Biochemist: The target is biofilm protein TabA from Celerinatantimonas: MLQGQLSEIALIEPITPTLGKILKSLLASLNADAPVGRYEVQGDKLFYTVSQDRTQPFAERRSECHRNYLDIQVVLSGEECYGYSLEPLEKVTEDLFNQCDLAFGQPRSERFVTLHCGEFIVFAPNCPHRPLIAIDDKPAEVKKAVIKVHRSLLSE

The starting minibinder is: GRPRVYSEERMRELRRPFRARFQKKKRRIKERLGRALSKAREARRNGGDEEAMEEIRRIRRFFSQALEFLEVLDFFRFEQALAALQ

The two are predicted to dock like this:
Amino acid sequence: MLQGQLSEIALIEPITPTLGKILKSLLASLNADAPVGRYEVQGDKLFYTVSQDRTQPFAERRSECHRNYLDIQVVLSGEECYGYSLEPLEKVTEDLFNQCDLAFGQPRSERFVTLHCGEFIVFAPNCPHRPLIAIDDKPAEVKKAVIKVHRSLLSE
Amino acid sequence: GRPRVYSEERMRELRRPFRARFQKKKRRIKERLGRALSKAREARRNGGDEEAMEEIRRIRRFFSQALEFLEVLDFFRFEQALAALQ
């Protein structure tokens, strides 16, 4: 897991030039005025969605992971708490990898981080994460982008 | 049946170039961390405020996360290369 700010993408470039380049190329599009929708940057290998969502109490959120894609999740408006783990899901409770590159399950040693407007978080493939957790269990509106980076773009 | 298993010795050999690349990146990141901390400490000493201390804490947290994340990506790249040897 890697957390950062859109205003400080230069810190990302030495760590992962590929992700830094992607974020720089989308910077003008990643703001609170971005229209809701799906946007292809490089076919199915690189795309992002913009959504207007609502956070929910922790008990209503599930931990998930992806096998073929890295997530860059960006808060465009509002706030979002994320659960995550540095270890694979301890138990997979619903396996949808073949259908939509998704599995749900029980994370081990889960940690939490809250993002505010202009912040992003990166989840590598197989990294468990629990999005859309409400602050103080109080549901709230959040506008976010999810950038999907296919694993084939990560082996450069 | 058992999945295909490489010996530990062969696994180390296959992993070696990935670890070498990771260690080189790690050194560069540590050098940048050192420079960033030196700049922040100098600013704190000259102005001595809570904003400078928060920046130092933020820089340390970010580089700790970055090293951890880079190791995960390095292992993921190795696993992709290993799968291609099927």

Structural biologist: Every structure and binding outcome here is a prediction drawn from a modeled interface, not a measurement.

Biochemist: The first step mutates the binder with R32F, Q65M and F76D. R32 touches target P14, Q65 hydrogen-bonds to target Q3's backbone, and F76 rests against target P125, R151 and L154. What happens?

Structural biologist: Predicted binding is weaker, with no reliable placement of the binder. Aspartate probably cannot replace the ring's broad contact, though any of the mutations could contribute.

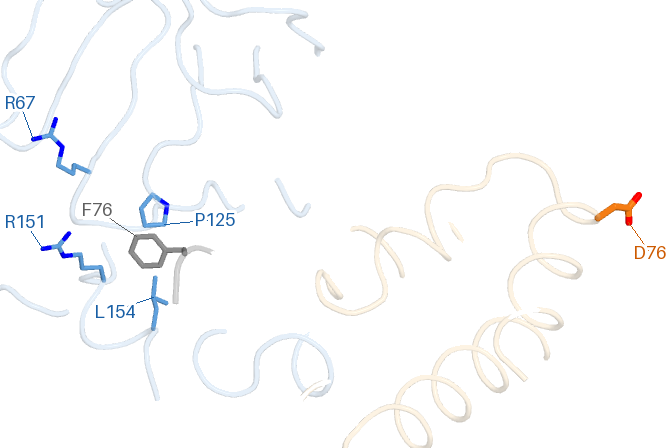
F76D overlaid on the reference pose near target P125, R151 and L154, with the old side chain gray, the new orange and target residues blue. The close-ups each come from a single predicted structure, whose polar contacts are dashed; some don't hold up in repeat predictions, and the text doesn't count them.

Biochemist: Back on the starting design, what about R32A, Q65Y and L73P? L73 grazes target A124 and L154.

Structural biologist: The predicted effect is negative, and the pose is uncertain. Proline may disrupt the binder's second helix, which supplies most contacts.

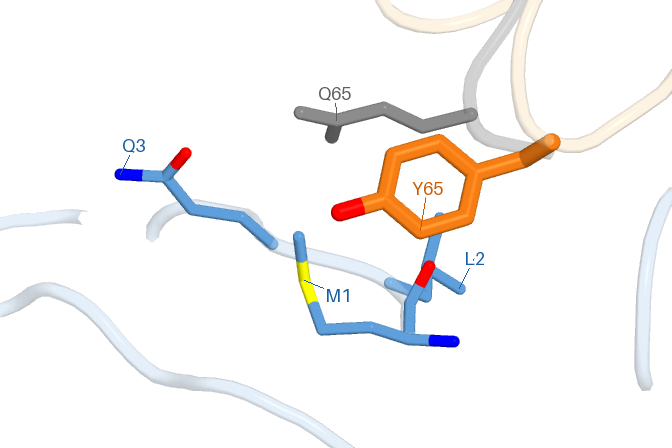
Q65Y overlaid on the reference pose near target M1, L2 and Q3.

Biochemist: And R32L with Q65T, at those same sites by target P14 and Q3?

Structural biologist: Predicted binding is stronger, making this the reference. L32 keeps the P14 contact, while T65 keeps the hydrogen bond and adds target M1 and L2. Binder E68 also gains a salt bridge to target R111. Compact threonine may let the helix sit closer.

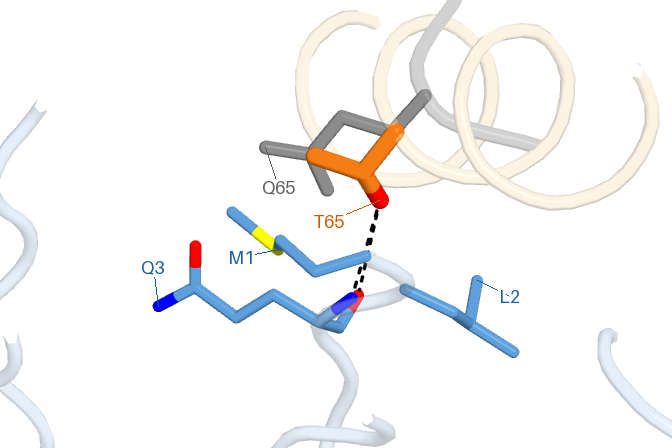
Q65T with target M1, L2 and Q3.

Biochemist: Next come K25H and F62L. K25 brushes target E156, and F62 nestles among target L2, G4, L11, I12 and I15.

Structural biologist: The predicted effect is strongly negative, with no dependable pose. Leucine may fill that hydrophobic patch less well than phenylalanine.

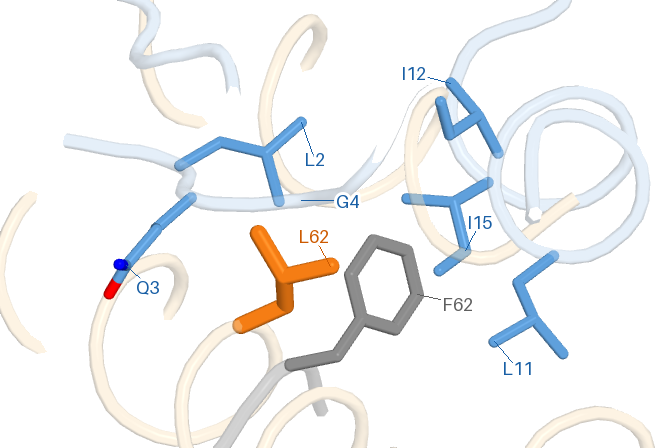
F62L overlaid on the reference pose near target L2, L11, I12 and I15.

Biochemist: What about F62W in that patch, with F76K, where the ring contacts target P125 and R151?

Structural biologist: Predicted binding is much weaker, and the placement is unresolved. Tryptophan could be too bulky, and lysine could repel target R151.

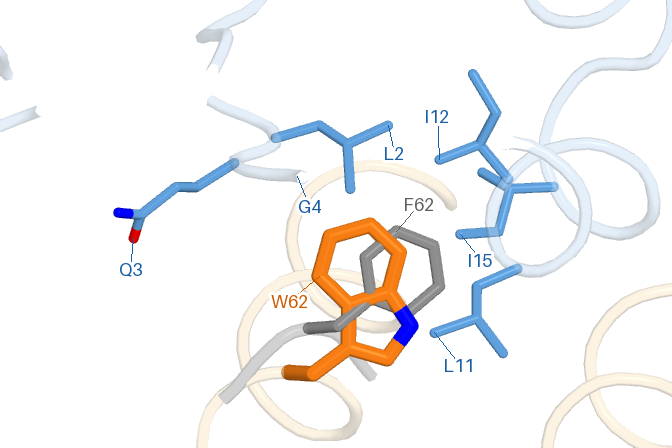
F62W with target L2, L11, I12 and I15.

Biochemist: How do K25E, E68M and F76H fare? Besides its salt bridge, E68 touches target L86.

Structural biologist: Predicted binding falls sharply, and no convincing complex emerges. Methionine cannot form the bridge and histidine is more polar than phenylalanine, but their effects aren't separable.

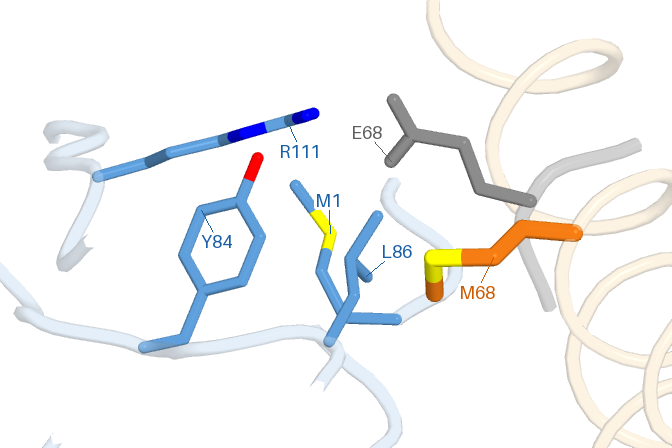
E68M overlaid on the reference pose near target L86 and R111.

Biochemist: Then R61L, F62Q and R77P? R61 skims target Q3, F62 occupies the hydrophobic patch, and R77 hydrogen-bonds to the backbone of target L154 and E156.

Structural biologist: The predicted effect is again very negative, without a trustworthy pose. A polar group in the patch and a proline in the helix are both plausible causes.

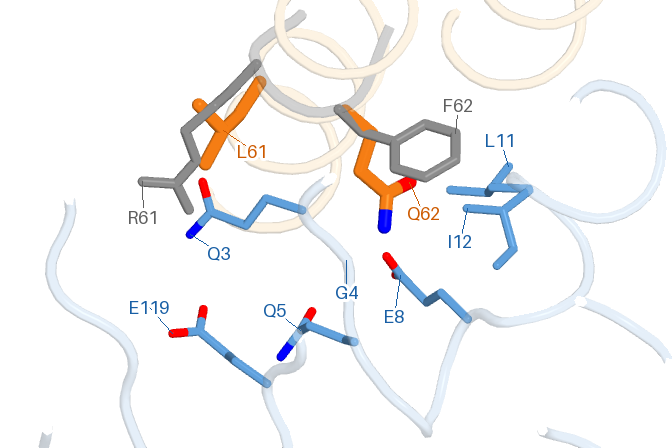
F62Q and R61L with target Q3, L11 and I12.

Biochemist: And R77F alone, replacing that hydrogen-bonding arginine?

Structural biologist: Predicted binding is much stronger, and this becomes the reference. F77 lies against target L154, S155 and E156. Elsewhere, binder E68 hydrogen-bonds to target M1's backbone and binder V72 meets target L86. The ring's broad nonpolar surface apparently outweighs arginine's hydrogen bonds.

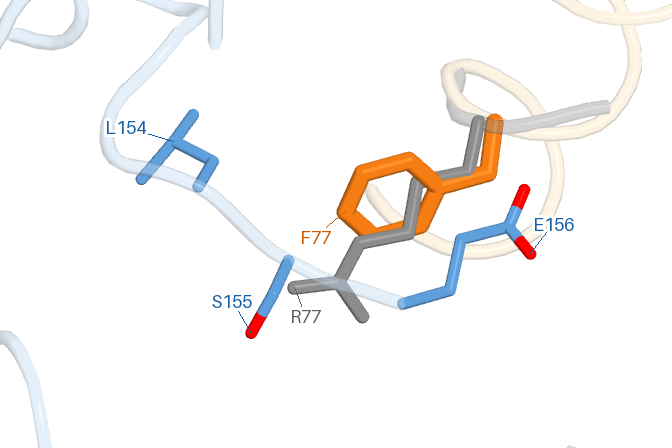
R77F with target L154, S155 and E156.

Biochemist: What follows from V72T and Q80Y? V72 contacts target M1 and L86, while Q80 just reaches target R151.

Structural biologist: The predicted effect is negative. Y80 hydrogen-bonds to R151, but T72 only grazes L86, and binder E68 loses its bond to target M1. Threonine's hydroxyl may suit those nonpolar neighbors poorly.

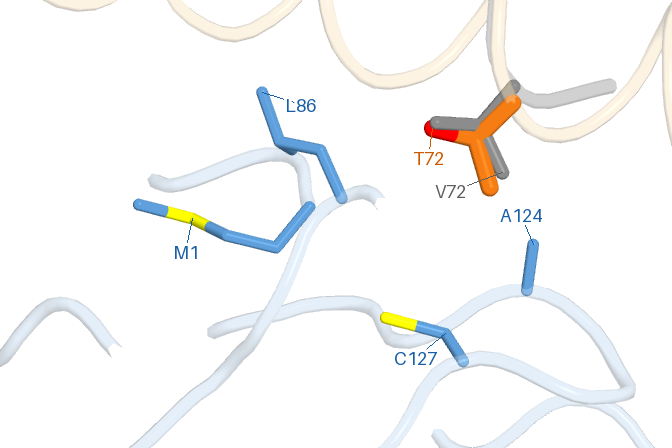
V72T with target M1, L86 and A124.

Biochemist: Now F18M and F77L. F18 lightly touches target E156, and F77 spans target L154 through E156.

Structural biologist: Predicted binding weakens. M18 has no lasting contact and L77 retains only L154, suggesting that leucine covers too little of the target's tail.

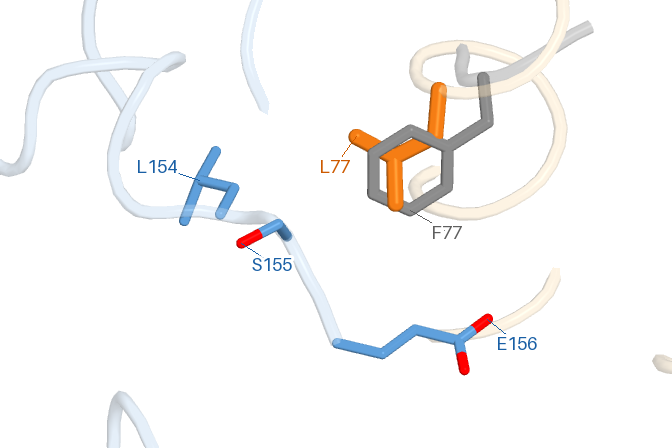
F77L with target L154, S155 and E156.

Biochemist: What about F18L, L70R and E79S? Binder L70 leans on target I15, and E79 brushes target N126.

Structural biologist: The predicted effect is strongly negative, leaving the pose in doubt. Arginine's charge beside hydrophobic I15 is a likely problem, though it isn't isolated.

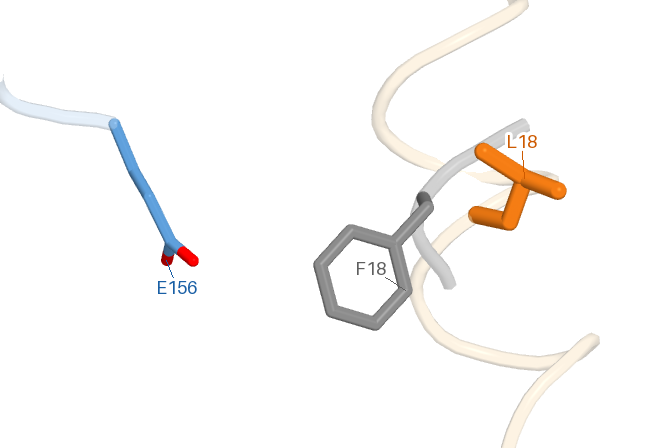
F18L overlaid on the reference pose near target E156.

Biochemist: And F62S, F63V and Q80K? Both phenylalanines contact target L11 and I15, and Q80 sits at the edge of target R151.

Structural biologist: Predicted binding is weaker. S62 and K80 hydrogen-bond to the backbones of target Q3 and L154, respectively, but V63 loses contact, as does binder R58 with its salt-bridge partner, target E8. The new bonds probably cannot repay the lost hydrophobic packing.

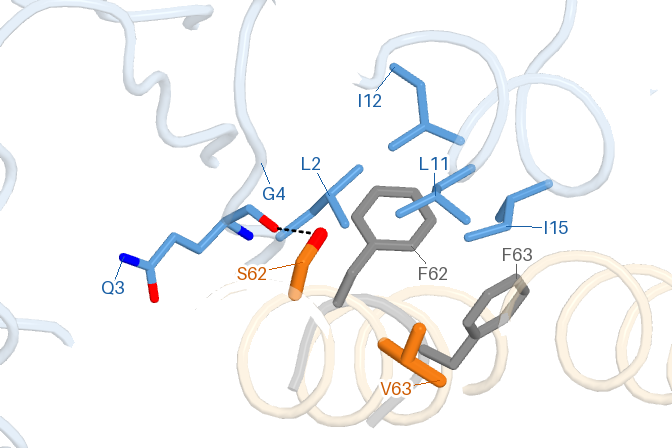
F62S and F63V with target Q3, L11 and I15.

Biochemist: Next, F62M in the patch, with F69D. F69 sits among target M1, L2, L19, L70 and V122.

Structural biologist: Predicted binding is far weaker, with no credible placement. Burying aspartate in that nonpolar pocket is probably costly, and methionine may add to the loss.

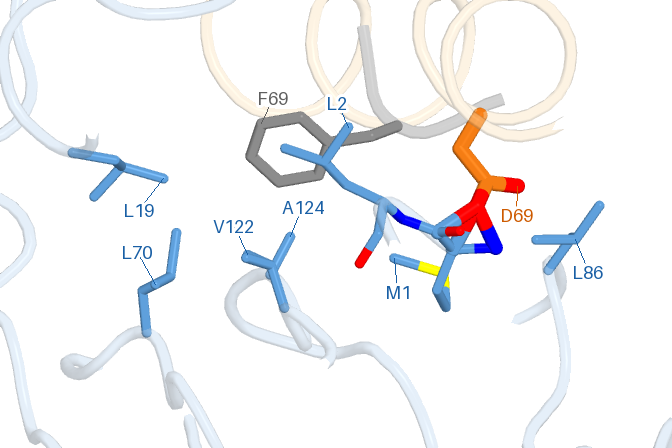
F69D with target M1, L2, L19, L70 and V122.

Biochemist: How about L32F and F77M? L32 touches target P14, and F77 covers the target's tail.

Structural biologist: The predicted effect is negative. F32 adds target L11, which binder F63 loses, and M77 holds target L154 and S155 but not E156. Like leucine, methionine may be an incomplete substitute for the ring.

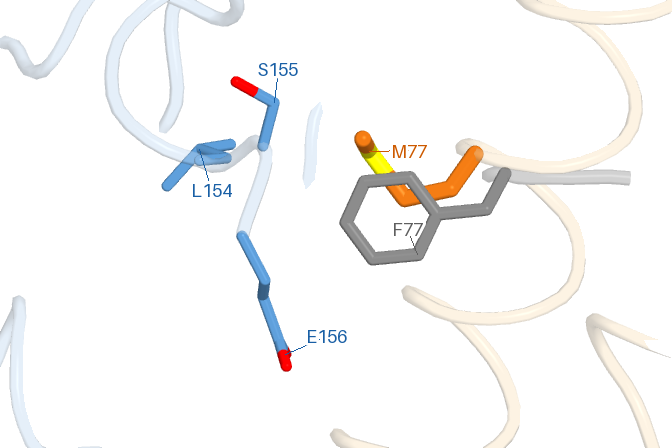
F77M with target L154, S155 and E156.

Biochemist: What if F62W comes with E68K? F62 fills the patch, while E68 engages target M1, L86 and R111.

Structural biologist: Predicted binding drops steeply. W62 keeps part of the patch and hydrogen-bonds to target Q3's backbone, but binder F63 loses target L11 and I15, and K68 makes no stable contact. Crowding and charge repulsion from target R111 may both contribute.

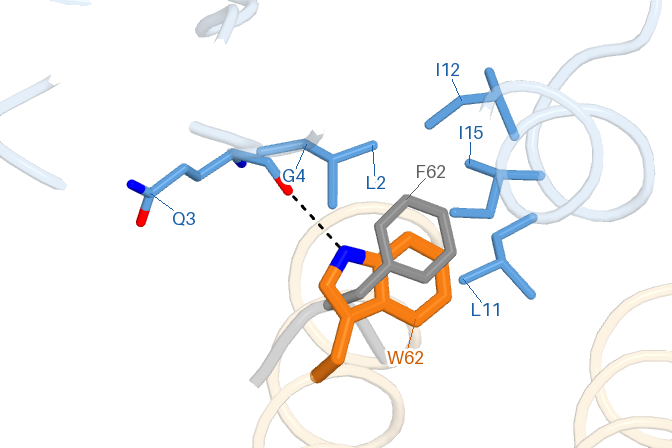
F62W with target L2, Q3, L11 and I15.

Biochemist: And F18H with A66R? F18 grazes target E156, and A66 sits against target I15.

Structural biologist: The predicted effect is very negative, and the binder has no settled position. A long, charged arginine probably doesn't fit where alanine does.

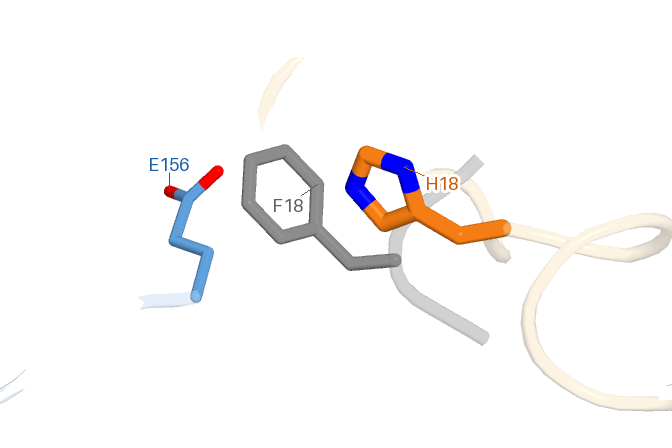
F18H overlaid on the reference pose near target E156.

Biochemist: What about I59L, L67I and F69L? I59 and L67 have no persistent target contact, while F69 fills the nonpolar pocket.

Structural biologist: Predicted binding is stronger, so this becomes the reference. L59 reaches target L11, I67 stays clear, and L69 keeps target M1, L2 and V122 while losing L19 and L70. Binder T65 gains a backbone-to-backbone hydrogen bond with target L2. Leucine may allow closer seating, but no mutation can be credited alone.

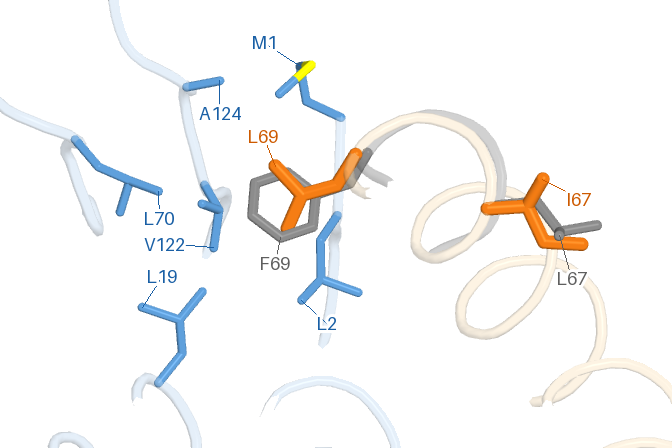
F69L and L67I with target M1, L2 and V122.

Biochemist: Which design is best overall?

Structural biologist: That last one, carrying R32L, I59L, Q65T, L67I, F69L and R77F. Its modeled interface is confident, and predicted binding is much stronger than at the start. Its sequence is: GRPRVYSEERMRELRRPFRARFQKKKRRIKELLGRALSKAREARRNGGDEEAMEEIRRLRRFFSTAIELLEVLDFFFFEQALAALQ

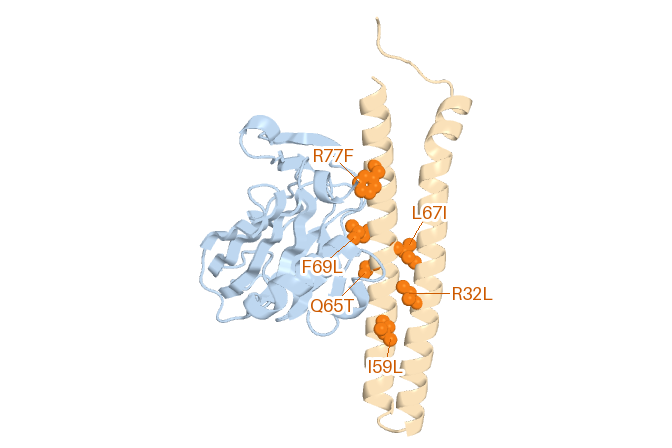
The final complex, with the target pale blue, the binder pale orange and side chains that differ from the start as orange spheres.

Biochemist: So what does this target want from a binder?

Structural biologist: The predictions favor a largely hydrophobic face on the second helix. Binder F62 covers target L2, L11, I12 and I15, supported by L59, F63 and a small A66. Position 69 suits a nonpolar residue such as leucine against target M1, L2 and V122, with binder V72 against target L86. Binder F76 meets target P125 and R151, and F77, the only mutation tested alone, covers target L154 and S155.

Favored polar contacts pair binder T65 with the backbone of target L2 and Q3, binder E68 with target R111, and binder R58 with target E8.

The predictions argue against replacing F62, F76 or E68, putting charges at binder positions 66, 69 or 70, and placing proline in the second helix, although all these warnings come from combined mutations.